# Nanobody variants against a Corynebacterium MmcQ-like protein

Target, an MmcQ-like protein from Corynebacterium: MDLHHVGREHALSLVQATKEYPFGPETEVFKIRGKMFLYISMHEGEPIITLKADPEIGASLRSSFPSITPGYHMNKIHWISIRNGERITEDLVVGLVETSYHLVVSSLPKSKRP

Starting nanobody: QLQLVESGGGLVQPGGSLRLSCEASGFIKSKNVMGWYRQAPGKQRELVAFILRDGEFIYADSVKGRFTISRDNAKNTVYLQMNSLRPEDTAIYYCAKATVLYRILRRDLPDYWGKGTPVTVSS

Predicted structure:
Amino acid sequence: MDLHHVGREHALSLVQATKEYPFGPETEVFKIRGKMFLYISMHEGEPIITLKADPEIGASLRSSFPSITPGYHMNKIHWISIRNGERITEDLVVGLVETSYHLVVSSLPKSKRP
Amino acid sequence: QLQLVESGGGLVQPGGSLRLSCEASGFIKSKNVMGWYRQAPGKQRELVAFILRDGEFIYADSVKGRFTISRDNAKNTVYLQMNSLRPEDTAIYYCAKATVLYRILRRDLPDYWGKGTPVTVSS
């Protein structure tokens, strides 16, 4: 599965999501109202995506999927990193990206939510 | 009549086993996200186990290795096999069904919700 393509295409479909390259062309950051919800990058030659998750759900995901680990370069309590692996499906990736977006939106002042 | 019908709850001693069933009655056969939450008295509802549209599964850390979720698509039924039960597993167990995964991952109310089946583990 093309992890970056799936993550990128879904993130671009989300209302008022923007994409930036703050660390160069190989690192893509998706934001809503200036706050990150998806980070697309390479780690040790392998495609990864990094996104926000509820701490309890994040712990369950890391426990259930070997390819899901604490967020690389991010707050480990609230962020997880996903790489390709057995049982990492397009449905799961889409659900995770959408969840991260809504978690970040819910942290915004009501007047700034889309 | 679209409903989720739970069964299999009851009273059991620590170390015992129970098997919960949840039939998605009246639904068109679909590979929605289905699974179980539980709520102990005075506590928030927590995720227990879910089976995804593609057959993958998610378990709460506290039940991993003791509980097994499975699905019979022909019967539109999800099962939760609960082994090595402990007093802290005492709760009302709710079957839940959602068309999109993110509702489960955010702990929002799922699209459909069962009435619950009580499980009591006491010595």
């Amino acid at each position: 599965m093309d992890l970056h393509h799936v993550g990128r295409e879904h993130a671009l479909s989300l209302v008022q999501a923007t994409k930036e390259y703050p660390f160069g062309p190989e690192t893509e950051v998706f934001k809503i109202r200036g706050k990150m919800f998806l980070y697309i990058s390479m780690h040790e030659g392998e495609p990864i995506i990094t996104l926000k998750a509820d701490p309890e759900i994040g712990a369950s995901l890391r426990s259930s999927f070997p390819s899901i680990t604490p967020g690389y370069h991010m707050n480990k309590i609230h962020w997880i990193s996903i790489r390709n692996g057995e049982r990492i499906t397009e449905d799961l990736v889409v659900g995770l990206v959408e969840t991260s977006y809504h978690l970040v939106v819910s942290s915004l002042p009501k007047s700034k939510r889309p | 009549q679209l409903q989720l019908v739970e069964s299999g709850g009851g009273l059991v001693q620590p170390g015992g086993s129970l098997r919960l069933s949840c039939e998605a009655s009246g639904f068109i056969k679909s590979k929605n996200v289905m699974g179980w939450y539980r709520q102990a008295p005075g506590k928030q509802r927590e995720l227990v186990a879910f089976i995804l549209r593609d057959g993958e599964f998610i378990y709460a850390d506290s039940v991993k290795g003791r509980f097994t979720i499975s699905r019979d698509n022909a019967k539109n039924t999800v099962y939760l096999q609960m082994n090595s039960l402990r007093p802290e597993d005492t709760a009302i167990y709710y079957c839940a069904k959602a068309t999109v995964l993110y509702r489960i991952l955010r702990r929002d109310l799922p699209d459909y919700w069962g009435k619950g089946t009580p499980v009591t583990v006491s010595s």

The site comprised a helical stretch at target I57 to S64, loop residues including target D54, F65, R87 and T89, and a helical face from target D91 to S106. The binder's CDR2 lay against target S60, L61, F65, R87, T89 and D91, while CDR3 covered target I57 and the face from L92 to H102.

All structures and outcomes here were computed, not measured. Each step was compared with the reference, the best design up to that point. Numbering is sequential along each chain, not by an antibody scheme, and residues belong to the binder unless marked as the target's.

## Step 1: R53K and Y102N

The R53K/Y102N mutant was predicted to bind far less avidly than the starting reference. R53 had formed a salt bridge with target D91, and Y102 had rested against target E98, T99 and H102. The variant could not be placed reliably. Since lysine kept the charge, the missing aromatic ring seemed the likelier cause.

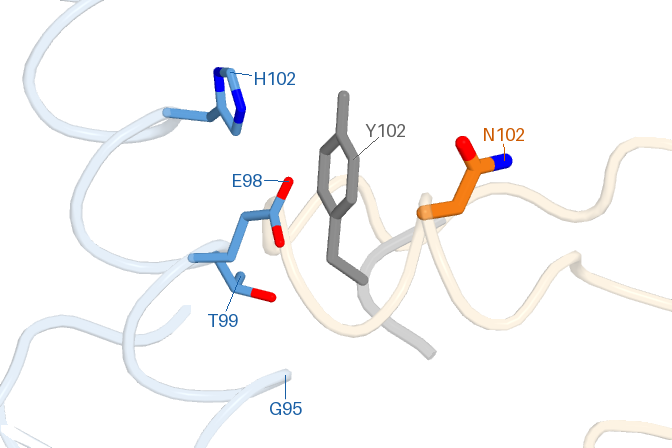
Y102N laid onto the earlier pose, with the old side chain gray, the new one orange, and target G95, E98, T99 and H102 blue. Each close-up shows one of several predicted models, with close polar atoms joined by dashes; the description keeps to bonds found in a majority of the models.

## Step 2: E56V and Y102W

The computed effect of E56V with Y102W was neutral, and the reference stayed. Valine exchanged a salt bridge with target R87 for packing against target F65, and F57 lost its backbone hydrogen bond to that arginine. Tryptophan still met target E98 and H102, though not T99. Gains and losses may have cancelled.

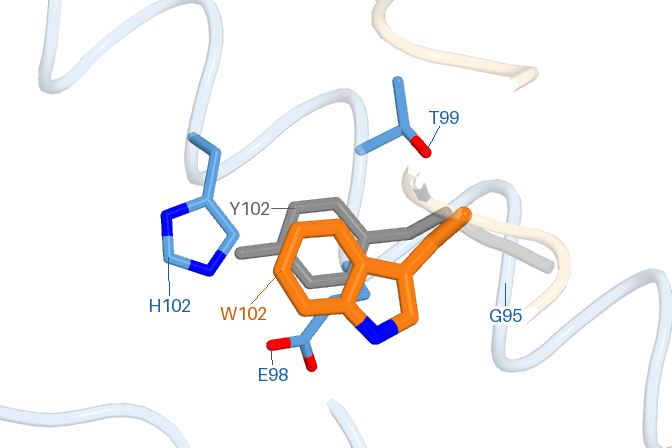
Y102W beside target G95, E98, T99 and H102.

## Step 3: E56Q, F57E and L105N

Together, E56Q, F57E and L105N impaired predicted binding. E56 and F57 had both engaged target R87, while L105 had sat against target I57, L96 and T99. No dependable pose emerged, but a polar asparagine would plausibly suit that largely nonpolar patch poorly.

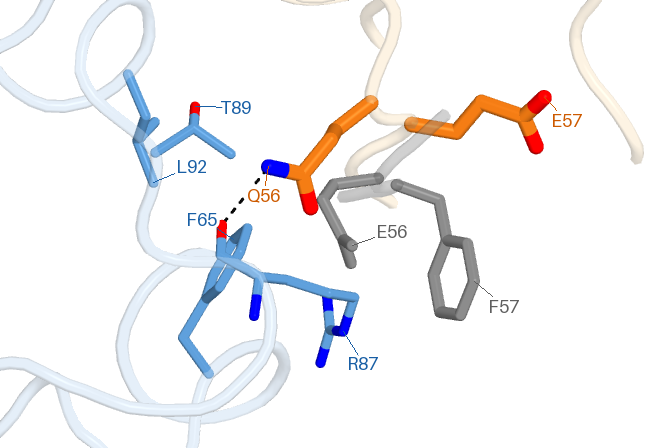
E56Q and F57E near target F65, R87, T89 and L92.

## Step 4: Y59M and I104V

The expected effect of Y59M with I104V was weaker binding. Y59 had made a backbone hydrogen bond to target S64, and I104 had only grazed target I57. The variant's position was uncertain, and these sparse contacts did not explain the decline.

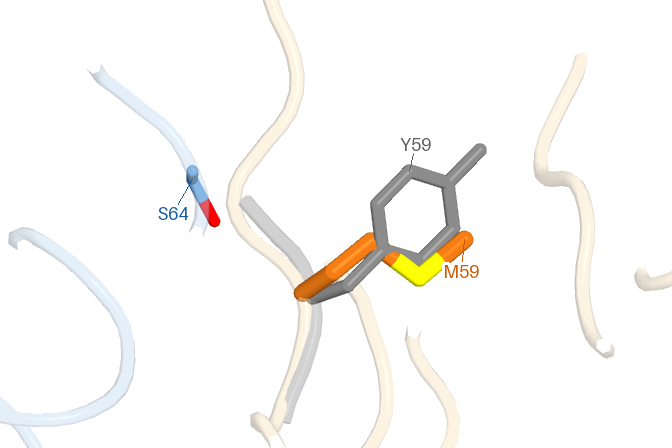
Y59M beside target S64.

## Step 5: I58F, Y59L and L101N

As modelled, the I58F/Y59L/L101N variant engaged the target far less strongly than the reference did. I58 had fitted against target S60, L61 and F65, Y59 had bonded to target S64, and L101 had covered target L92 and G95. Without a trustworthy pose, crowding at 58 and lost hydrophobic contact at 101 remained conjectures.

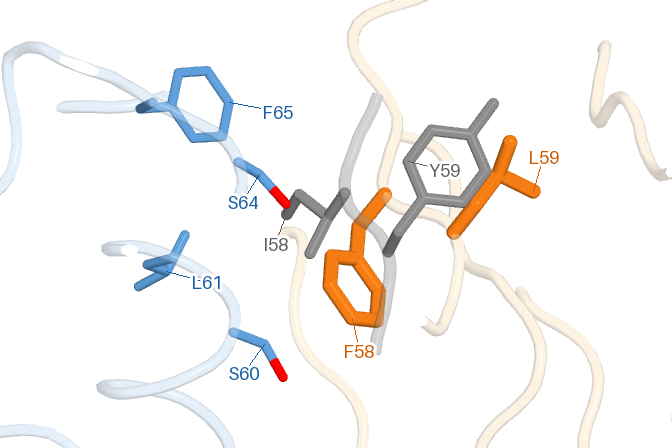
I58F and Y59L with target S60, L61, S64 and F65.

## Step 6: L101Y and L105V

The L101Y/L105V variant was predicted to bind much less strongly. Between them, the two leucines had covered target I57, L92, G95, L96 and T99. No clear arrangement was obtained, but tyrosine may have been too bulky against the helix, or valine too short to reach it.

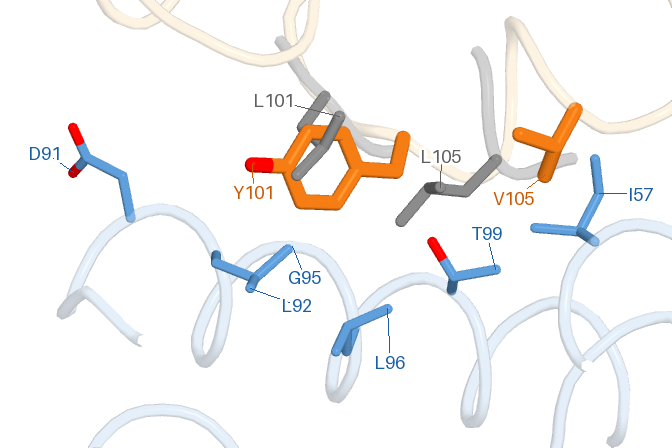
L101Y and L105V among target I57, L92, G95, L96 and T99.

## Step 7: E56V, I58V and V100T

The E56V/I58V/V100T mutant was expected to bind far more avidly, and it became the reference. V56 gave up the salt bridge with target R87 to lie against target F65 and T89. The smaller V58 retained target S60, L61 and F65, and T100 reached target E98 where valine had lacked a stable partner.

Elsewhere, L52 gained packing against target D91 and L92, and binder D54 against target D91. Binder E46 no longer sat near the like-charged target E56, although L47 lost target I57 and Y59 lost its bond to target S64. The binder seemed to have settled into a better fit. No single replacement could be credited, and E56V had already appeared in a neutral pair.

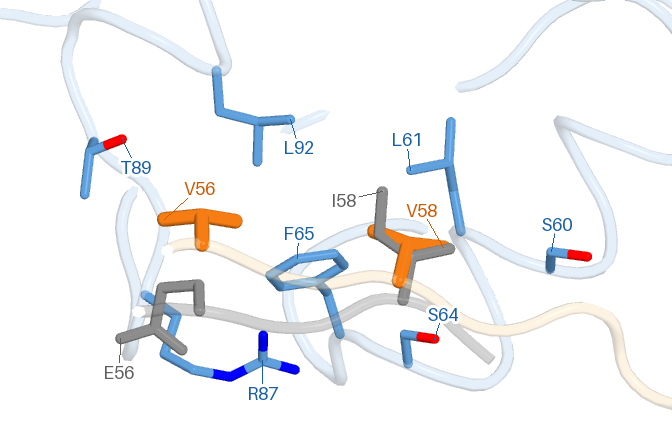
I58V and E56V with target S60, L61, F65, R87 and T89.

## Step 8: R53H and Y102T

Judged against the new reference, R53H with Y102T caused a large reduction in predicted binding. Histidine replaced the salt bridge to target D91 with a hydrogen bond, while K31 took up a bridge to that residue. Threonine still bonded to target T99 but lost the ring's packing against target H102 and L103. L52 also left target D91 and L92, so reduced packing was a plausible cause.

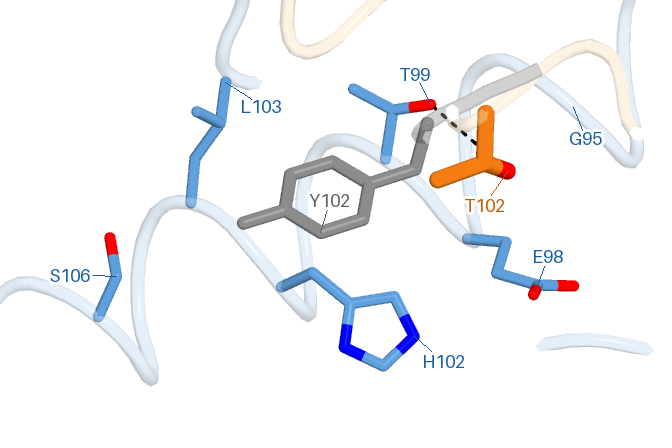
Y102T facing target T99, H102 and L103.

## Step 9: L52F, F57A and L109E

Together, L52F, F57A and L109E greatly impaired modelled binding. F52 still met target D91 and L92, but A57 lacked the backbone hydrogen bond to target R87, and V58 slipped from target S60. Position 109 had no lasting contact in either form. The larger residue at 52 may have shifted CDR2, though an indirect effect of E109 was also possible.

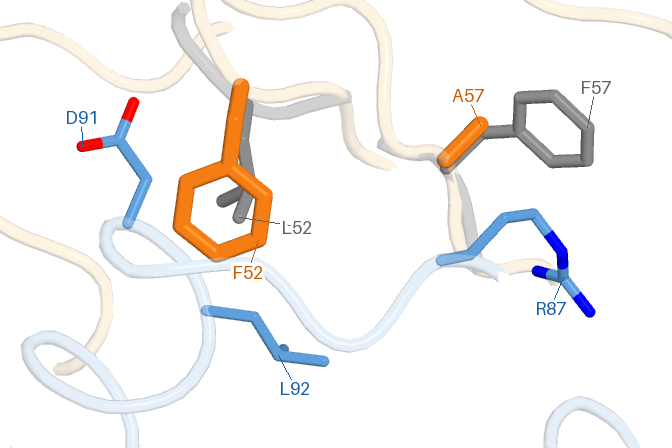
L52F and F57A near target R87, D91 and L92.

## Step 10: T100Y, L105Q and R106G

The expected result of T100Y, L105Q and R106G was much weaker binding. T100 had touched target E98, L105 had leaned on target I57, and R106 had formed a salt bridge with target D54. The variant had no reliable pose. Glycine could not supply that bridge, and it may also have loosened CDR3.

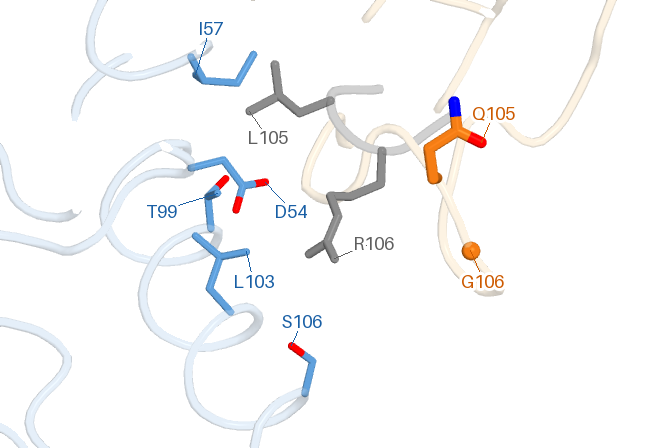
L105Q and R106G laid onto the earlier pose, near target D54, I57, T99 and L103.

## Step 11: R53F and L101Y

In the prediction, the R53F/L101Y variant engaged the target far less strongly than the reference did. R53 had paired with target D91, and L101 had lain over target G95 and L96. The new placement was unresolved. A second large loss involving L101Y suggested, without isolating it, that the surface around target G95 suited leucine better than a ring.

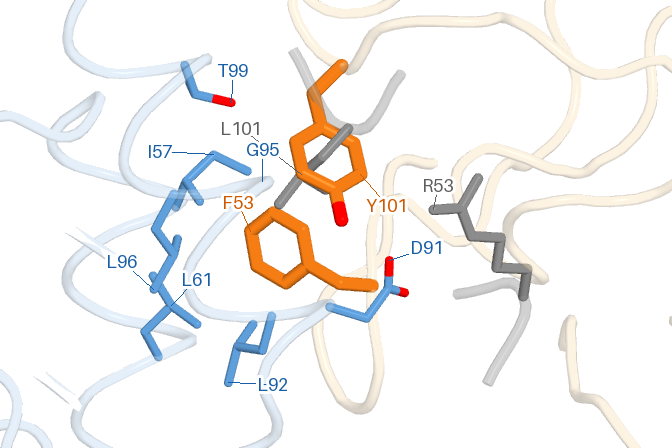
L101Y and R53F with target D91, L92, G95 and L96.

## Step 12: R53S, F57A and R107S

The R53S/F57A/R107S variant was predicted to bind about as strongly as the reference, which was retained. S53 lost the salt bridge to target D91, but K31 formed one, perhaps in compensation. A57 again lost the backbone bond to target R87, and position 107 had no steady partner before or after. This tolerance pointed toward L52F or L109E as the source of the loss in step 9.

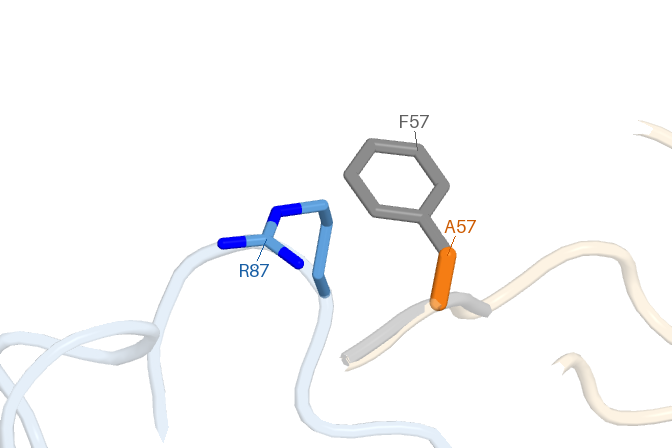
F57A beside target R87.

## Step 13: L52I, V56P and V58Y

The L52I/V56P/V58Y mutant was expected to bind far less avidly than the reference. I52 withdrew from target D91 and L92. P56 kept target F65 but exchanged T89 for L92, and Y58 met target I57 and S60 while leaving L61 and F65. Binder D54 also lost its hydrogen bond to target T89. The altered shapes probably disturbed the fit along CDR2.

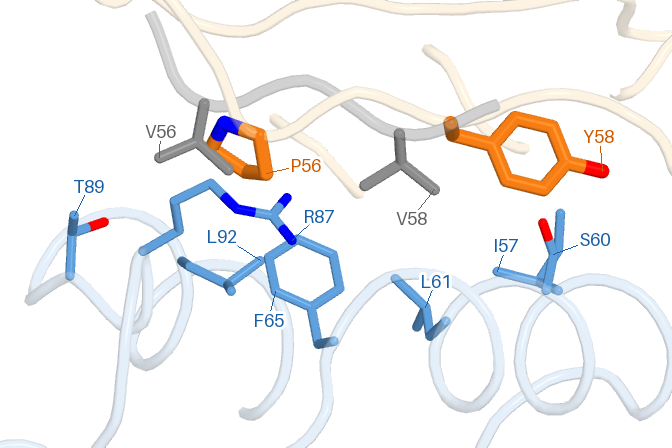
V56P and V58Y among target I57, S60, L61, F65, T89 and L92.

## Step 14: S30R, R53V and F57P

The computed effect of S30R, R53V and F57P was a large reduction in binding. Position 30 made no steady contact either way. V53 lost the salt bridge to target D91, and P57 lost the backbone bond to target R87. Unlike in step 12, K31 supplied no substitute bridge, and proline may additionally have distorted the backbone.

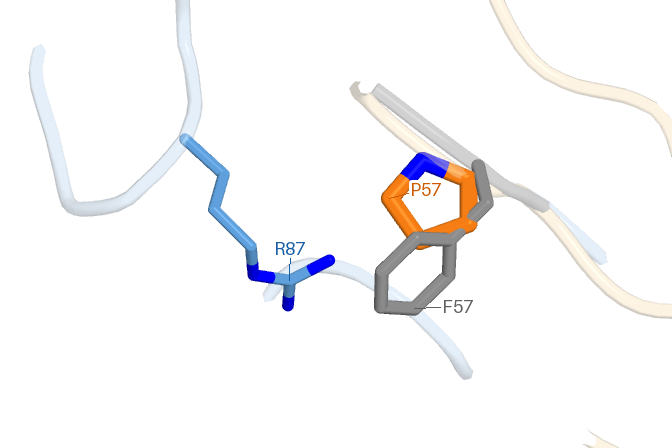
F57P beside target R87.

## Step 15: K29F and F57D

Together, K29F and F57D improved predicted binding, and both were carried into the reference. D57 kept the backbone hydrogen bond to target R87 and added a salt bridge with it, while R53 gained a backbone bond to target D91. Position 29 had no stable contact in either form. The new charge pair was the most direct explanation, although it was not isolated, and an acid at 57 had not rescued the combination in step 3.

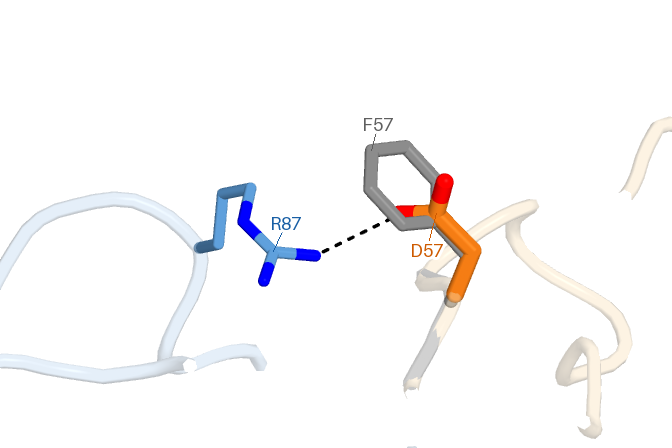
F57D beside target R87.

## Step 16: T100A and Y102A

The expected effect of T100A with Y102A was weaker binding than the new reference. A100 scarcely reached target E98. A102 touched target E98 and T99 but lost H102, L103 and the backbone bond to T99. Binder D54, V56 and L101 each shed packing too, suggesting that the trimmed side chains had helped seat the wider interface.

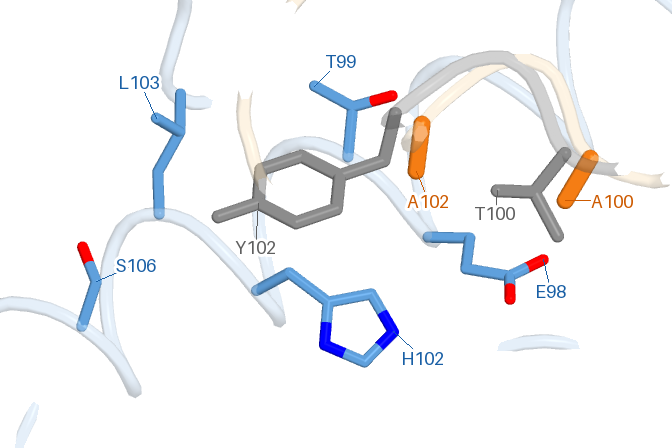
Y102A and T100A facing target E98, T99, H102 and L103.

## Step 17: Y59L and R106Y

As modelled, the Y59L/R106Y variant engaged the target about as strongly as the reference did, and it was not adopted. L59 lost a backbone bond to target S60. Y106 replaced the salt bridge to target D54 with a hydrogen bond and packing, and stayed against target L103. These contacts may have offset the losses, which included V58 leaving target L61 and Y102 leaving target L103.

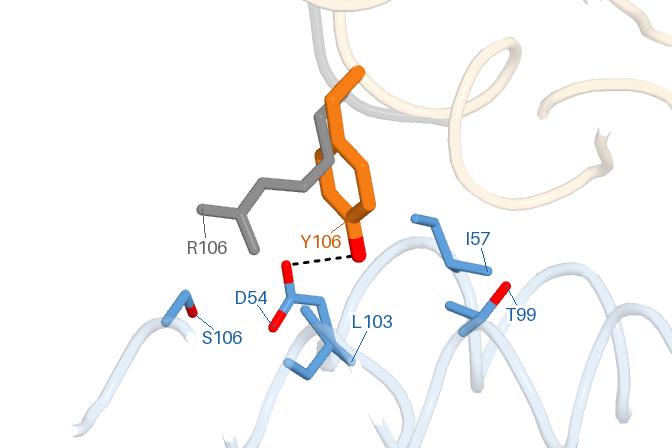
R106Y near target D54, I57 and L103.

## Step 18: L52M, L101G and R106K

The L52M/L101G/R106K variant was predicted to bind much less strongly. M52 preserved contact with target D91 and L92, but glycine at 101 abandoned target G95 and L96. Despite its charge, K106 lay against target T99 and L103 without bridging to target D54. Binder E46 again approached target E56. Lost packing and poorer charge pairing may both have contributed.

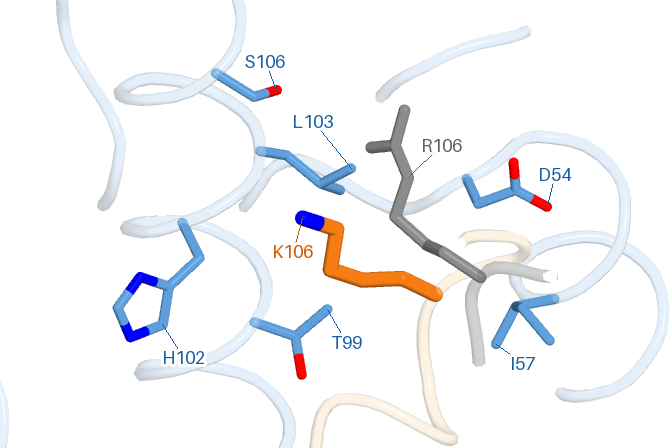
R106K, with the old binder laid onto the new pose, near target D54, T99 and L103.

## Step 19: L52Y and R106W

The L52Y/R106W mutant was expected to bind far less avidly than the reference. Y52 bonded to the backbone of target D91 but left target L92, and R53, D54 and V56 of the binder each lost a contact. W106 kept target L103 but, unlike tyrosine, did not engage target D54. Either bulk at 52 or the missing polar contact at 106 could have been responsible.

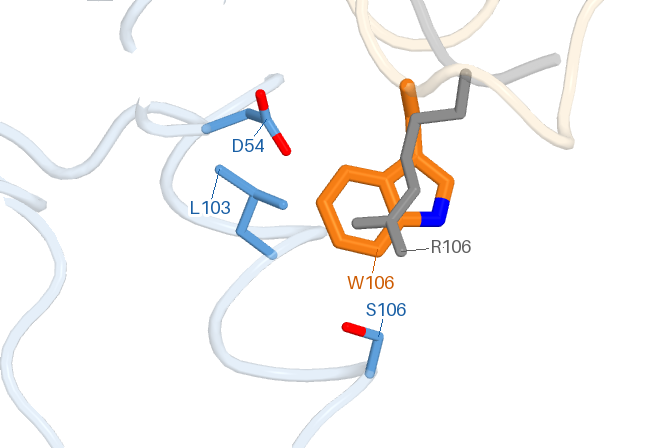
R106W near target D54, L103 and S106.

## The best design and what the target favored

The step 15 design ranked best overall. It carried K29F, E56V, F57D, I58V and V100T, had a confidently modelled interface, and was predicted to bind far more strongly than the start.

Final sequence: QLQLVESGGGLVQPGGSLRLSCEASGFIFSKNVMGWYRQAPGKQRELVAFILRDGVDVYADSVKGRFTISRDNAKNTVYLQMNSLRPEDTAIYYCAKATTLYRILRRDLPDYWGKGTPVTVSS

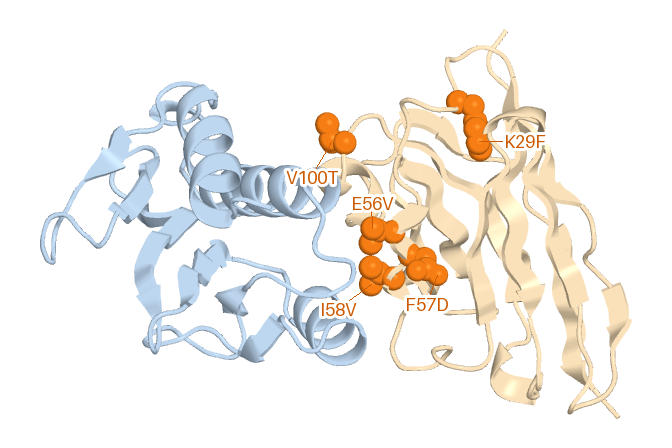
The final complex, with the target pale blue, the binder pale orange, and side chains that differ from the start as orange spheres.

In CDR2, the predictions favored modest aliphatic side chains flanked by polar partners. That meant leucine at 52 against target D91 and L92, and valines at 56 and 58 around target F65. Aspartate at 57 paired with target R87, and aspartate at 54 bonded to target T89. Arginine at 53 paired with target D91, although serine was tolerated in one combination where K31 took over. Framework D61 and K64 added hydrogen bonds to target S63.

In CDR3, they favored threonine at 100 beside target E98, leucine at 101 over target G95 and L96, and leucine at 105 against target I57. Position 102 did best with an aromatic ring near target H102, and position 106 with a long side chain able to bond to target D54, either arginine or tyrosine.

The predictions disfavored combinations containing rings at 52, 58 or 101, proline at 56 or 57, small residues at 102, or shorter or polar substitutes for L101 and L105. Because every step combined replacements, these preferences for individual positions remain inferences.